# Edits to a minibinder against Spirochaetales glutaredoxin

Target, a glutaredoxin from Spirochaetales (possibly a single domain): MFDYVEYITVEGPNKNHDVEVYALSTCGFCKRALAFLRDQGISHRYIHVDLIPIEIKNKIKEALHDQFKEHVSFPFAVIDGKTTLIGFIESDWRKTLLDTK

Starting binder: NNNSRRGKRRFLRFARRILRRLIRVLRRRGLDEVAAMVEEQLRRFIRRARLMTEEELRELFEDLFGGQARYYLQ

Structure prediction before any mutation:
């Protein structure tokens, strides 16, 4: 979570995880990831990093890379502050966010 | 501008190769709907390339595909 980012919050009945998504507004994978979260009723917050100043976008990408040691591409989801989901692969998102174990 | 156009064409050939390989891997894993989305994203990527510098295009490629390509093609 970055205090300089103005996230958009989407409330849903499923609050089992803290879900934070970094996305591009023109990206089909990003649109599908956000639609999946809404369709499943998963509470989340997101930001379209292509609609904020490039300096802030670059700061976000650097911080995500440094914190999670991942190459940043979008959608980039941070789950419970520790687990990442990169790219939209619905089965991986279901396993992380909906499976009871 | 010939150098910049030549570099951009070479990068687009590379991008096509990588993404077609990704599409094949996704289909082999039964992820046909995701593979179709990568195909559509690739077509859009190529169209946008006309309006972008090579540097901008390389950054967009990483933003759109870098994580998935690394994940699936390793």
């Amino acid at each position: 979570m970055f205090d300089y980012v103005e996230y958009i919050t989407v409330e849903g009945p499923n609050k089992n995880h803290d879900v934070e998504v970094y996305a591009l507004s023109t990206c089909g994978f990003c649109k599908r990831a956000l639609a999946f979260l809404r369709d499943q009723g998963i509470s989340h917050r997101y930001i379209h990093v292509d609609l904020i100043p490039i300096e802030i976008k670059n700061k976000i990408k650097e911080a995500l890379h440094d914190q999670f040691k991942e190459h940043v591409s979008f959608p980039f989801a941070v789950i419970d502050g520790k687990t990442t989901l990169i790219g939209f692969i619905e089965s991986d998102w279901r396993k992380t966010l909906l499976d009871t174990k | 501008n010939n150098n910049s156009r030549r570099g951009k064409r070479r990068f687009l050939r590379f991008a096509r190769r990588i993404l077609r390989r990704l599409i094949r891997v996704l289909r082999r894993r039964g992820l046909d709907e995701v593979a179709a989305m990568v195909e559509e994203q690739l077509r859009r990527f190529i169209r946008r390339a006309r309006l972008m510098t090579e540097e901008e295009l390389r950054e967009l490629f990483e933003d759109l595909f870098g994580g998935q390509a690394r994940y699936y093609l390793q």

All structures, and all gains, losses or ties in binding, are computed rather than measured.

## Gln68Ile

Gln68, in the binder's third helix, rests against target Phe29 and Gly87. The edit is expected to enhance affinity greatly. Isoleucine keeps these partners, while binder Asp63 and Gly66 gain backbone hydrogen bonds to target Ser73. A hydrocarbon side chain probably suits this nonpolar patch better than an amide. The mutant becomes the parent, the basis for further edits.

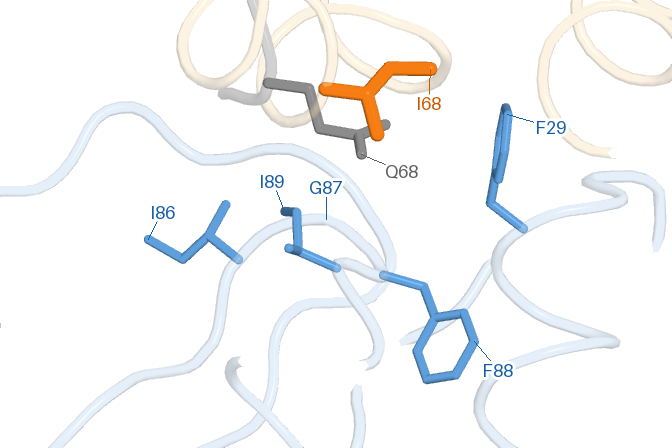
Gln68Ile near target Phe29, Gly87 and Ile89, with the old side chain gray, the new one orange and target residues blue. Dashes in these pictures mark polar contacts in a single prediction; a bond that most other predictions lack is treated as absent in the text.

## Gly66His

Binder Gly66 forms a backbone hydrogen bond with Ser73 in a target loop. Predicted affinity decreases, and the parent is kept. Histidine leans on target His71 but loses the Ser73 bond, which new contacts from binder Glu62 and Arg70 do not offset. Glycine's small size may let the helix approach this loop closely.

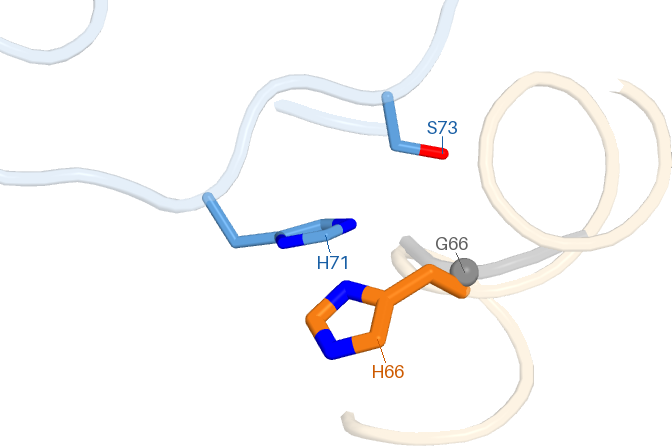
Gly66His beside target His71 and Ser73.

## Arg70Lys + Tyr71His

Binder Arg70 lies against target His71, and binder Tyr71 against target Ile89 and Asp92. The mutant is predicted to bind more weakly and is set aside. Lys70 only grazes the target histidine, the new histidine has no stable partner, and binder Glu62 and Asp63 lose their backbone bonds to target Ser73. Either smaller side chain could be responsible.

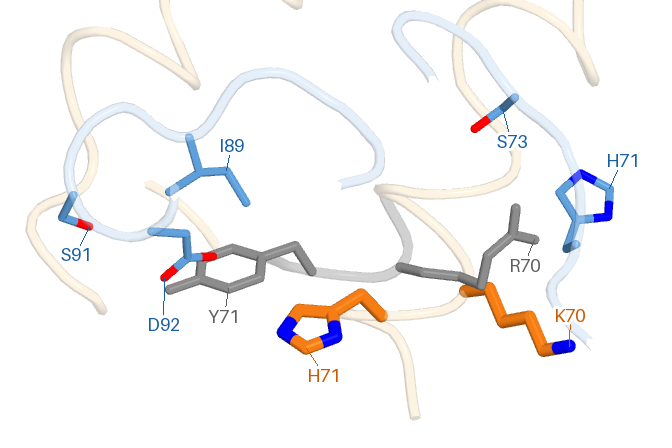
Arg70Lys + Tyr71His with target His71, Ile89 and Asp92.

## Phe65Tyr

Binder Phe65 only brushes target Ser73. Predicted affinity falls sharply, so phenylalanine stays. Tyrosine makes no lasting target contact, and binder Glu62, Asp63 and Gly66 all lose backbone bonds to target Ser73. The added hydroxyl may disturb how the third helix sits against this loop.

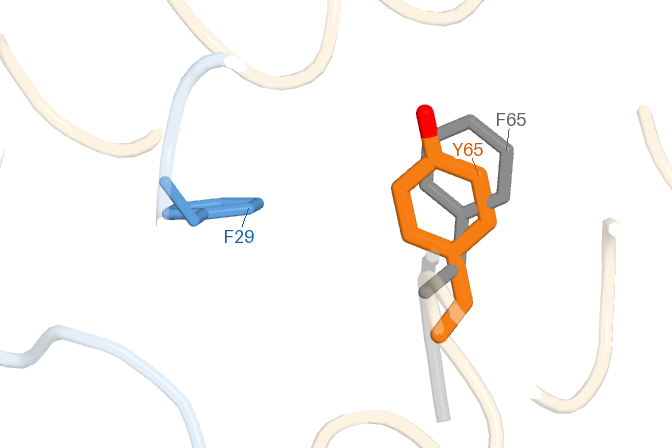
Phe65Tyr near target Phe29.

## Val38Ile + Glu62Asn

Val38, in the binder's second helix, contacts target Phe29, while binder Glu62 makes a backbone hydrogen bond to target Ser73. The pair is expected to reduce affinity substantially and is dropped. Ile38 still meets Phe29, but Asn62 merely skims target Val72 and Ser73, and binder Asp63 also loses its Ser73 bond. Extra bulk at 38 or the change at 62 could have shifted the helices.

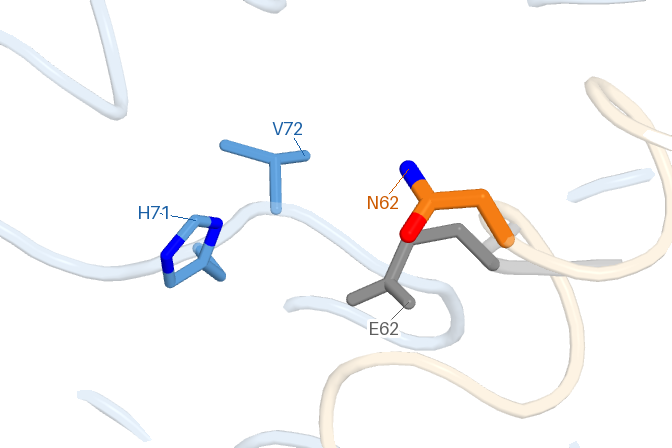
Glu62Asn beside target His71 and Val72.

## Ala36Asp + Arg70Tyr

Binder Ala36 has no persistent target contact, whereas Arg70 adjoins target His71. Much weaker binding is predicted, and neither edit is retained. Neither new residue engages the target steadily, and binder Glu62 loses its backbone bond to target Ser73. Arginine's flexible reach may matter, although aspartate could also destabilize the second helix.

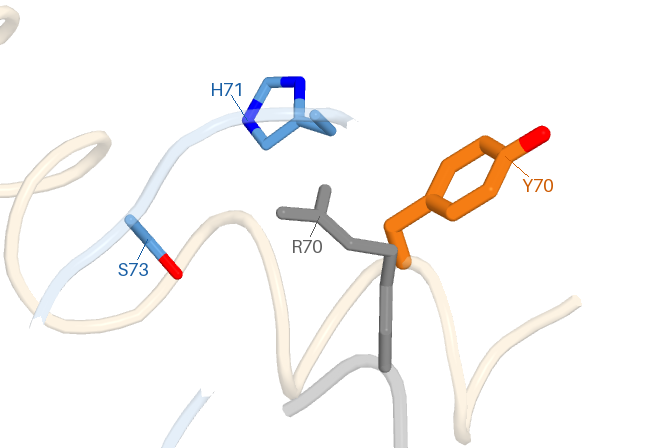
Arg70Tyr near target His71 and Ser73.

## Arg44Leu

Binder Arg44 sits near the similarly charged target Lys31. Predicted affinity is essentially unchanged, and the parent stands. Leucine removes the charge pairing but finds no stable contact, suggesting that any repulsion here costs little.

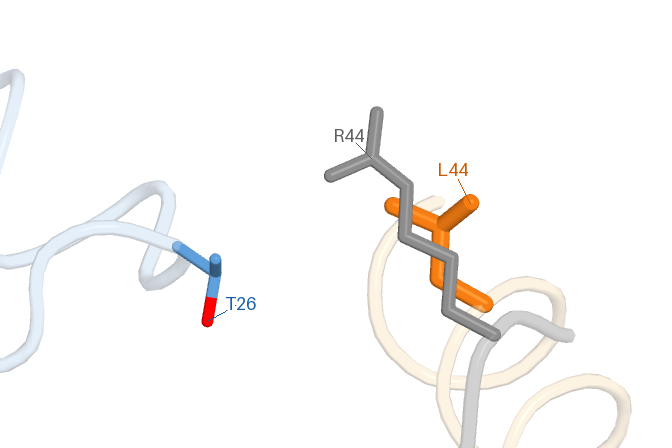
Arg44Leu near target Thr26.

## Asp63Gln + Gly66Ser

Binder Asp63 forms salt bridges with target Lys57 and Lys61, lies against target Phe74, and hydrogen-bonds through its backbone to Ser73 and Phe74. Binder Gly66 also bonds to Ser73. Predicted affinity drops steeply, and the mutant is discarded. No reliable binding arrangement emerges, so its contacts cannot be read. Neutralizing the lysines' partner is a plausible cause, as is adding a side chain at 66.

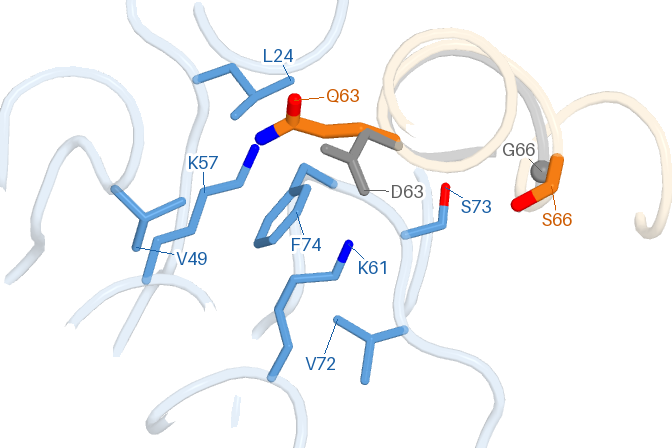
Asp63Gln + Gly66Ser laid onto the parent's pose, with target Lys57, Lys61, Ser73 and Phe74.

## Leu57Val + Leu64Ile

Binder Leu57 has no steady target partner, while Leu64 touches target Leu24 and Cys27. This mutant is predicted to bind more tightly and becomes the parent. Val57 remains unengaged, but Ile64 turns to target Phe29, which binder Gln41 and Phe65 also reach as Val34 leaves it. Binder Arg48 gains a hydrogen bond to target Thr26. Better packing around Phe29 may explain the gain, though the edits are not tested separately.

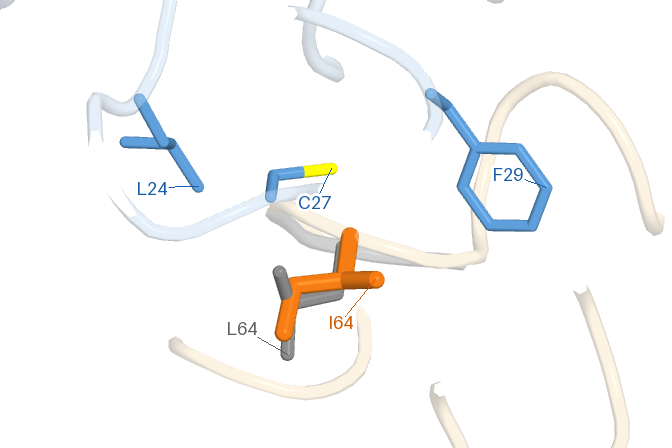
Leu64Ile among target Leu24, Cys27 and Phe29.

## Ile68Phe

Binder Ile68 rests on target Phe29. The edit is expected to reduce affinity greatly, and the parent is unchanged. Phenylalanine contacts target Gly87 and Ile89 instead and makes a backbone bond to Ser73. Binder Glu62 and Asp63 lose their own Ser73 bonds, and Glu59 loses its salt bridge to target Lys61. With these neighbors, the larger ring appears to displace the helix.

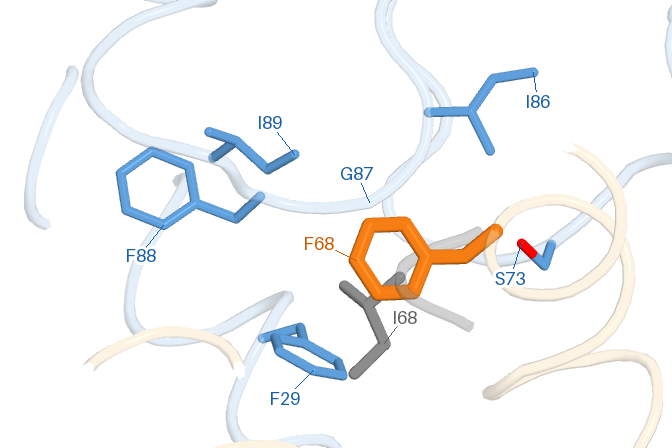
Ile68Phe with target Phe29, Ser73, Gly87 and Ile89.

## Val38Asn + Arg44Met

Binder Val38 touches target Phe29, and Arg44, still near target Lys31, hydrogen-bonds to the backbone of target Thr26 in this parent. A large decrease in affinity is predicted, so both edits are abandoned. The mutant cannot be placed on the target with confidence. A polar amide against Phe29 is the likelier cause, since leucine was tolerated at 44, albeit in an earlier parent.

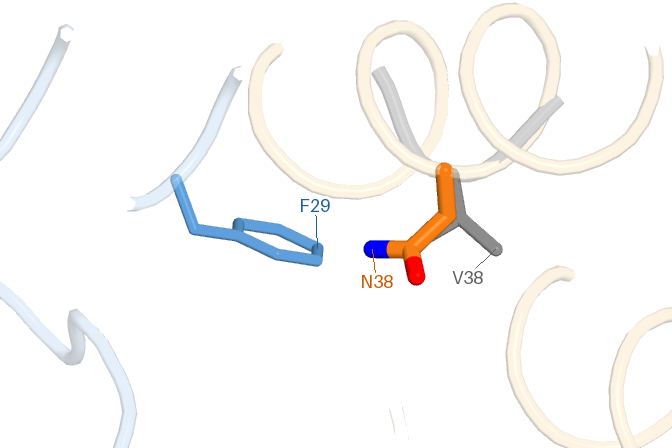
Val38Asn beside target Phe29.

## Gly67Tyr + Ile68Phe

Binder Gly67 makes a backbone hydrogen bond to target Ser73, and Ile68 contacts target Phe29. Predicted affinity increases, and this mutant is the new parent. Tyr67 preserves the Ser73 bond and reaches Ile86 on a target strand, while Phe68 spans target Phe29, Gly87 and Ile89. Because Ile68Phe alone fared much worse in the same parent, Tyr67 accounts for the reversal, perhaps by seating the helix so that Phe68 meets Phe29. Tyr67 alone is untested.

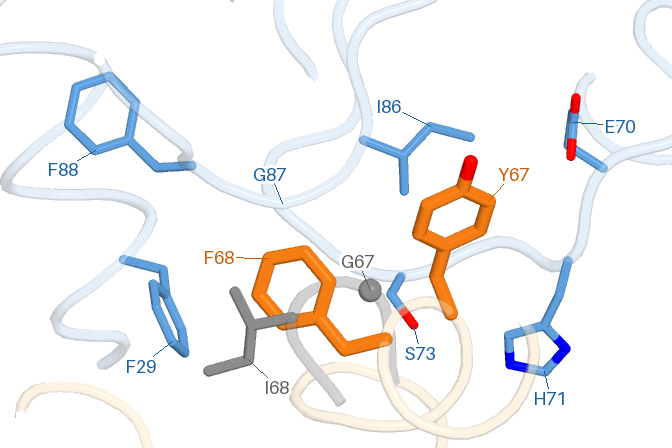
Gly67Tyr + Ile68Phe with target Phe29, Ser73, Ile86 and Gly87.

## Asp63Glu + Tyr72Gln

Binder Asp63 pairs with target Lys57 and Lys61 and adjoins Phe74, while binder Tyr72 lies against target Ile89. The edits are expected to reduce affinity and are not carried forward. Glu63 preserves the salt bridges and the backbone bond to Phe74, but Gln72 loses touch with the target. Uncovering Ile89 may be the cost, though the longer acid could also fit less well.

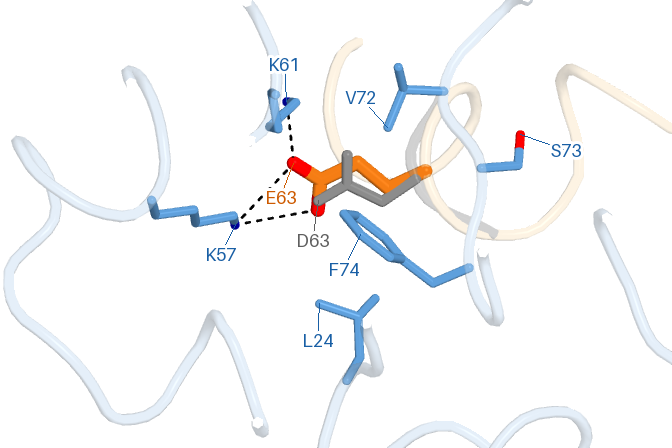
Asp63Glu near target Lys57, Lys61 and Phe74.

## Val34Tyr

In this parent, binder Val34 contacts target Ile89. The mutant is predicted to bind far more weakly, so valine remains. Tyrosine keeps that contact and adds a hydrogen bond to the backbone of target Glu90, while binder Met37 loses contact with target Gly28. The bulky ring may push the second helix out of position despite the added bond.

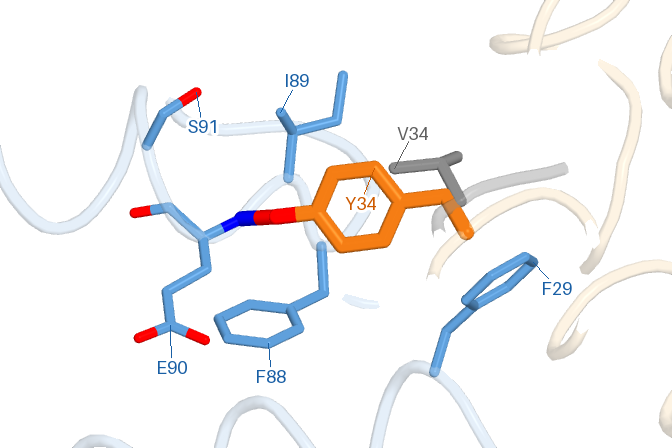
Val34Tyr with target Phe29, Ile89 and Glu90.

## Glu33Gln + Met37Ile

Binder Glu33 forms a salt bridge with target Arg32 but lies near the negatively charged target Glu90. Binder Met37 covers target Gly28, Phe29 and Arg32. Predicted affinity stays about the same, and the parent is retained. Gln33 has no stable partner, and Ile37 keeps Phe29 and Arg32 but not Gly28. A new salt bridge from binder Glu40 to target Arg32 may compensate.

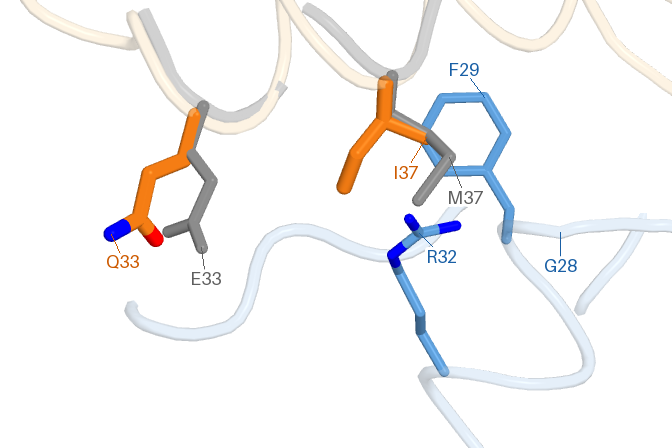
Glu33Gln + Met37Ile with target Gly28, Phe29 and Arg32.

## Val38Gly + Tyr67His

Binder Val38 abuts target Phe29, and Tyr67 engages target Ser73 and Ile86. The pair is expected to reduce affinity severely and is rejected. No dependable complex is obtained. Glycine removes nonpolar surface and tends to weaken helices, while histidine is smaller and more polar than tyrosine, so either could contribute.

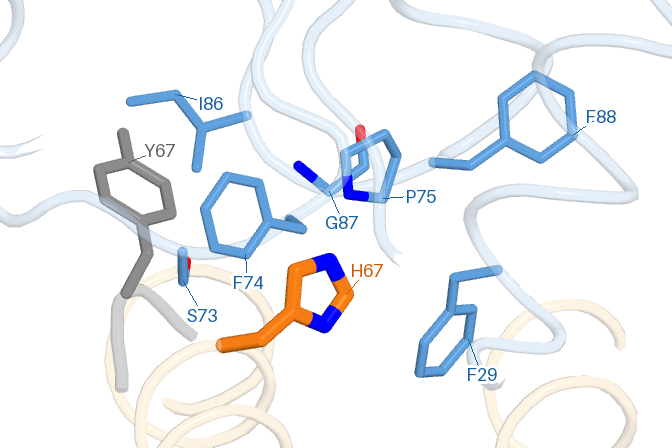
Tyr67His near target Phe29, Ser73 and Ile86.

## Final design

The best design is the Gly67Tyr + Ile68Phe mutant, which differs from the start by Leu57Val + Leu64Ile + Gly67Tyr + Gln68Phe. It is predicted to bind far more tightly than the starting binder, with a confidently modelled interface.

Final binder: NNNSRRGKRRFLRFARRILRRLIRVLRRRGLDEVAAMVEEQLRRFIRRARLMTEEEVRELFEDIFGYFARYYLQ

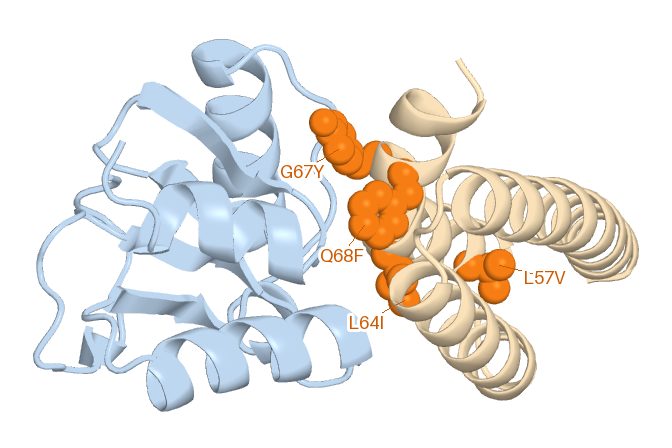
The final complex, with the target pale blue, the binder pale orange and side chains that differ from the start as orange spheres.

## What the predictions favor

The predictions favor nonpolar cover for target Phe29, supplied by binder Met37, Val38, Ile64 and Phe68, with Val34 and Tyr72 against target Ile89. Position 68 suits isoleucine, or phenylalanine when Tyr67 is present to reach target Ile86. Compact valines are preferred at 34 and 38, although every replacement at 38 comes with a second edit.

Along the target loop from His71 to Phe74, the models favor backbone hydrogen bonds from binder positions 62, 63, 66 and 67, with glycine at 66 and arginine at 70. Binder position 63 appears to need an acid facing target Lys57 and Lys61, and aspartate is the best-supported choice. Positions 33, 37 and 44 tolerate some change without predicted gain.

Changes to avoid include a bulky ring at 34, a hydroxyl on Phe65, a side chain at 66, and Phe68 next to Gly67. Polar replacements at 38 and 72 also appear unfavorable, though only paired edits support this.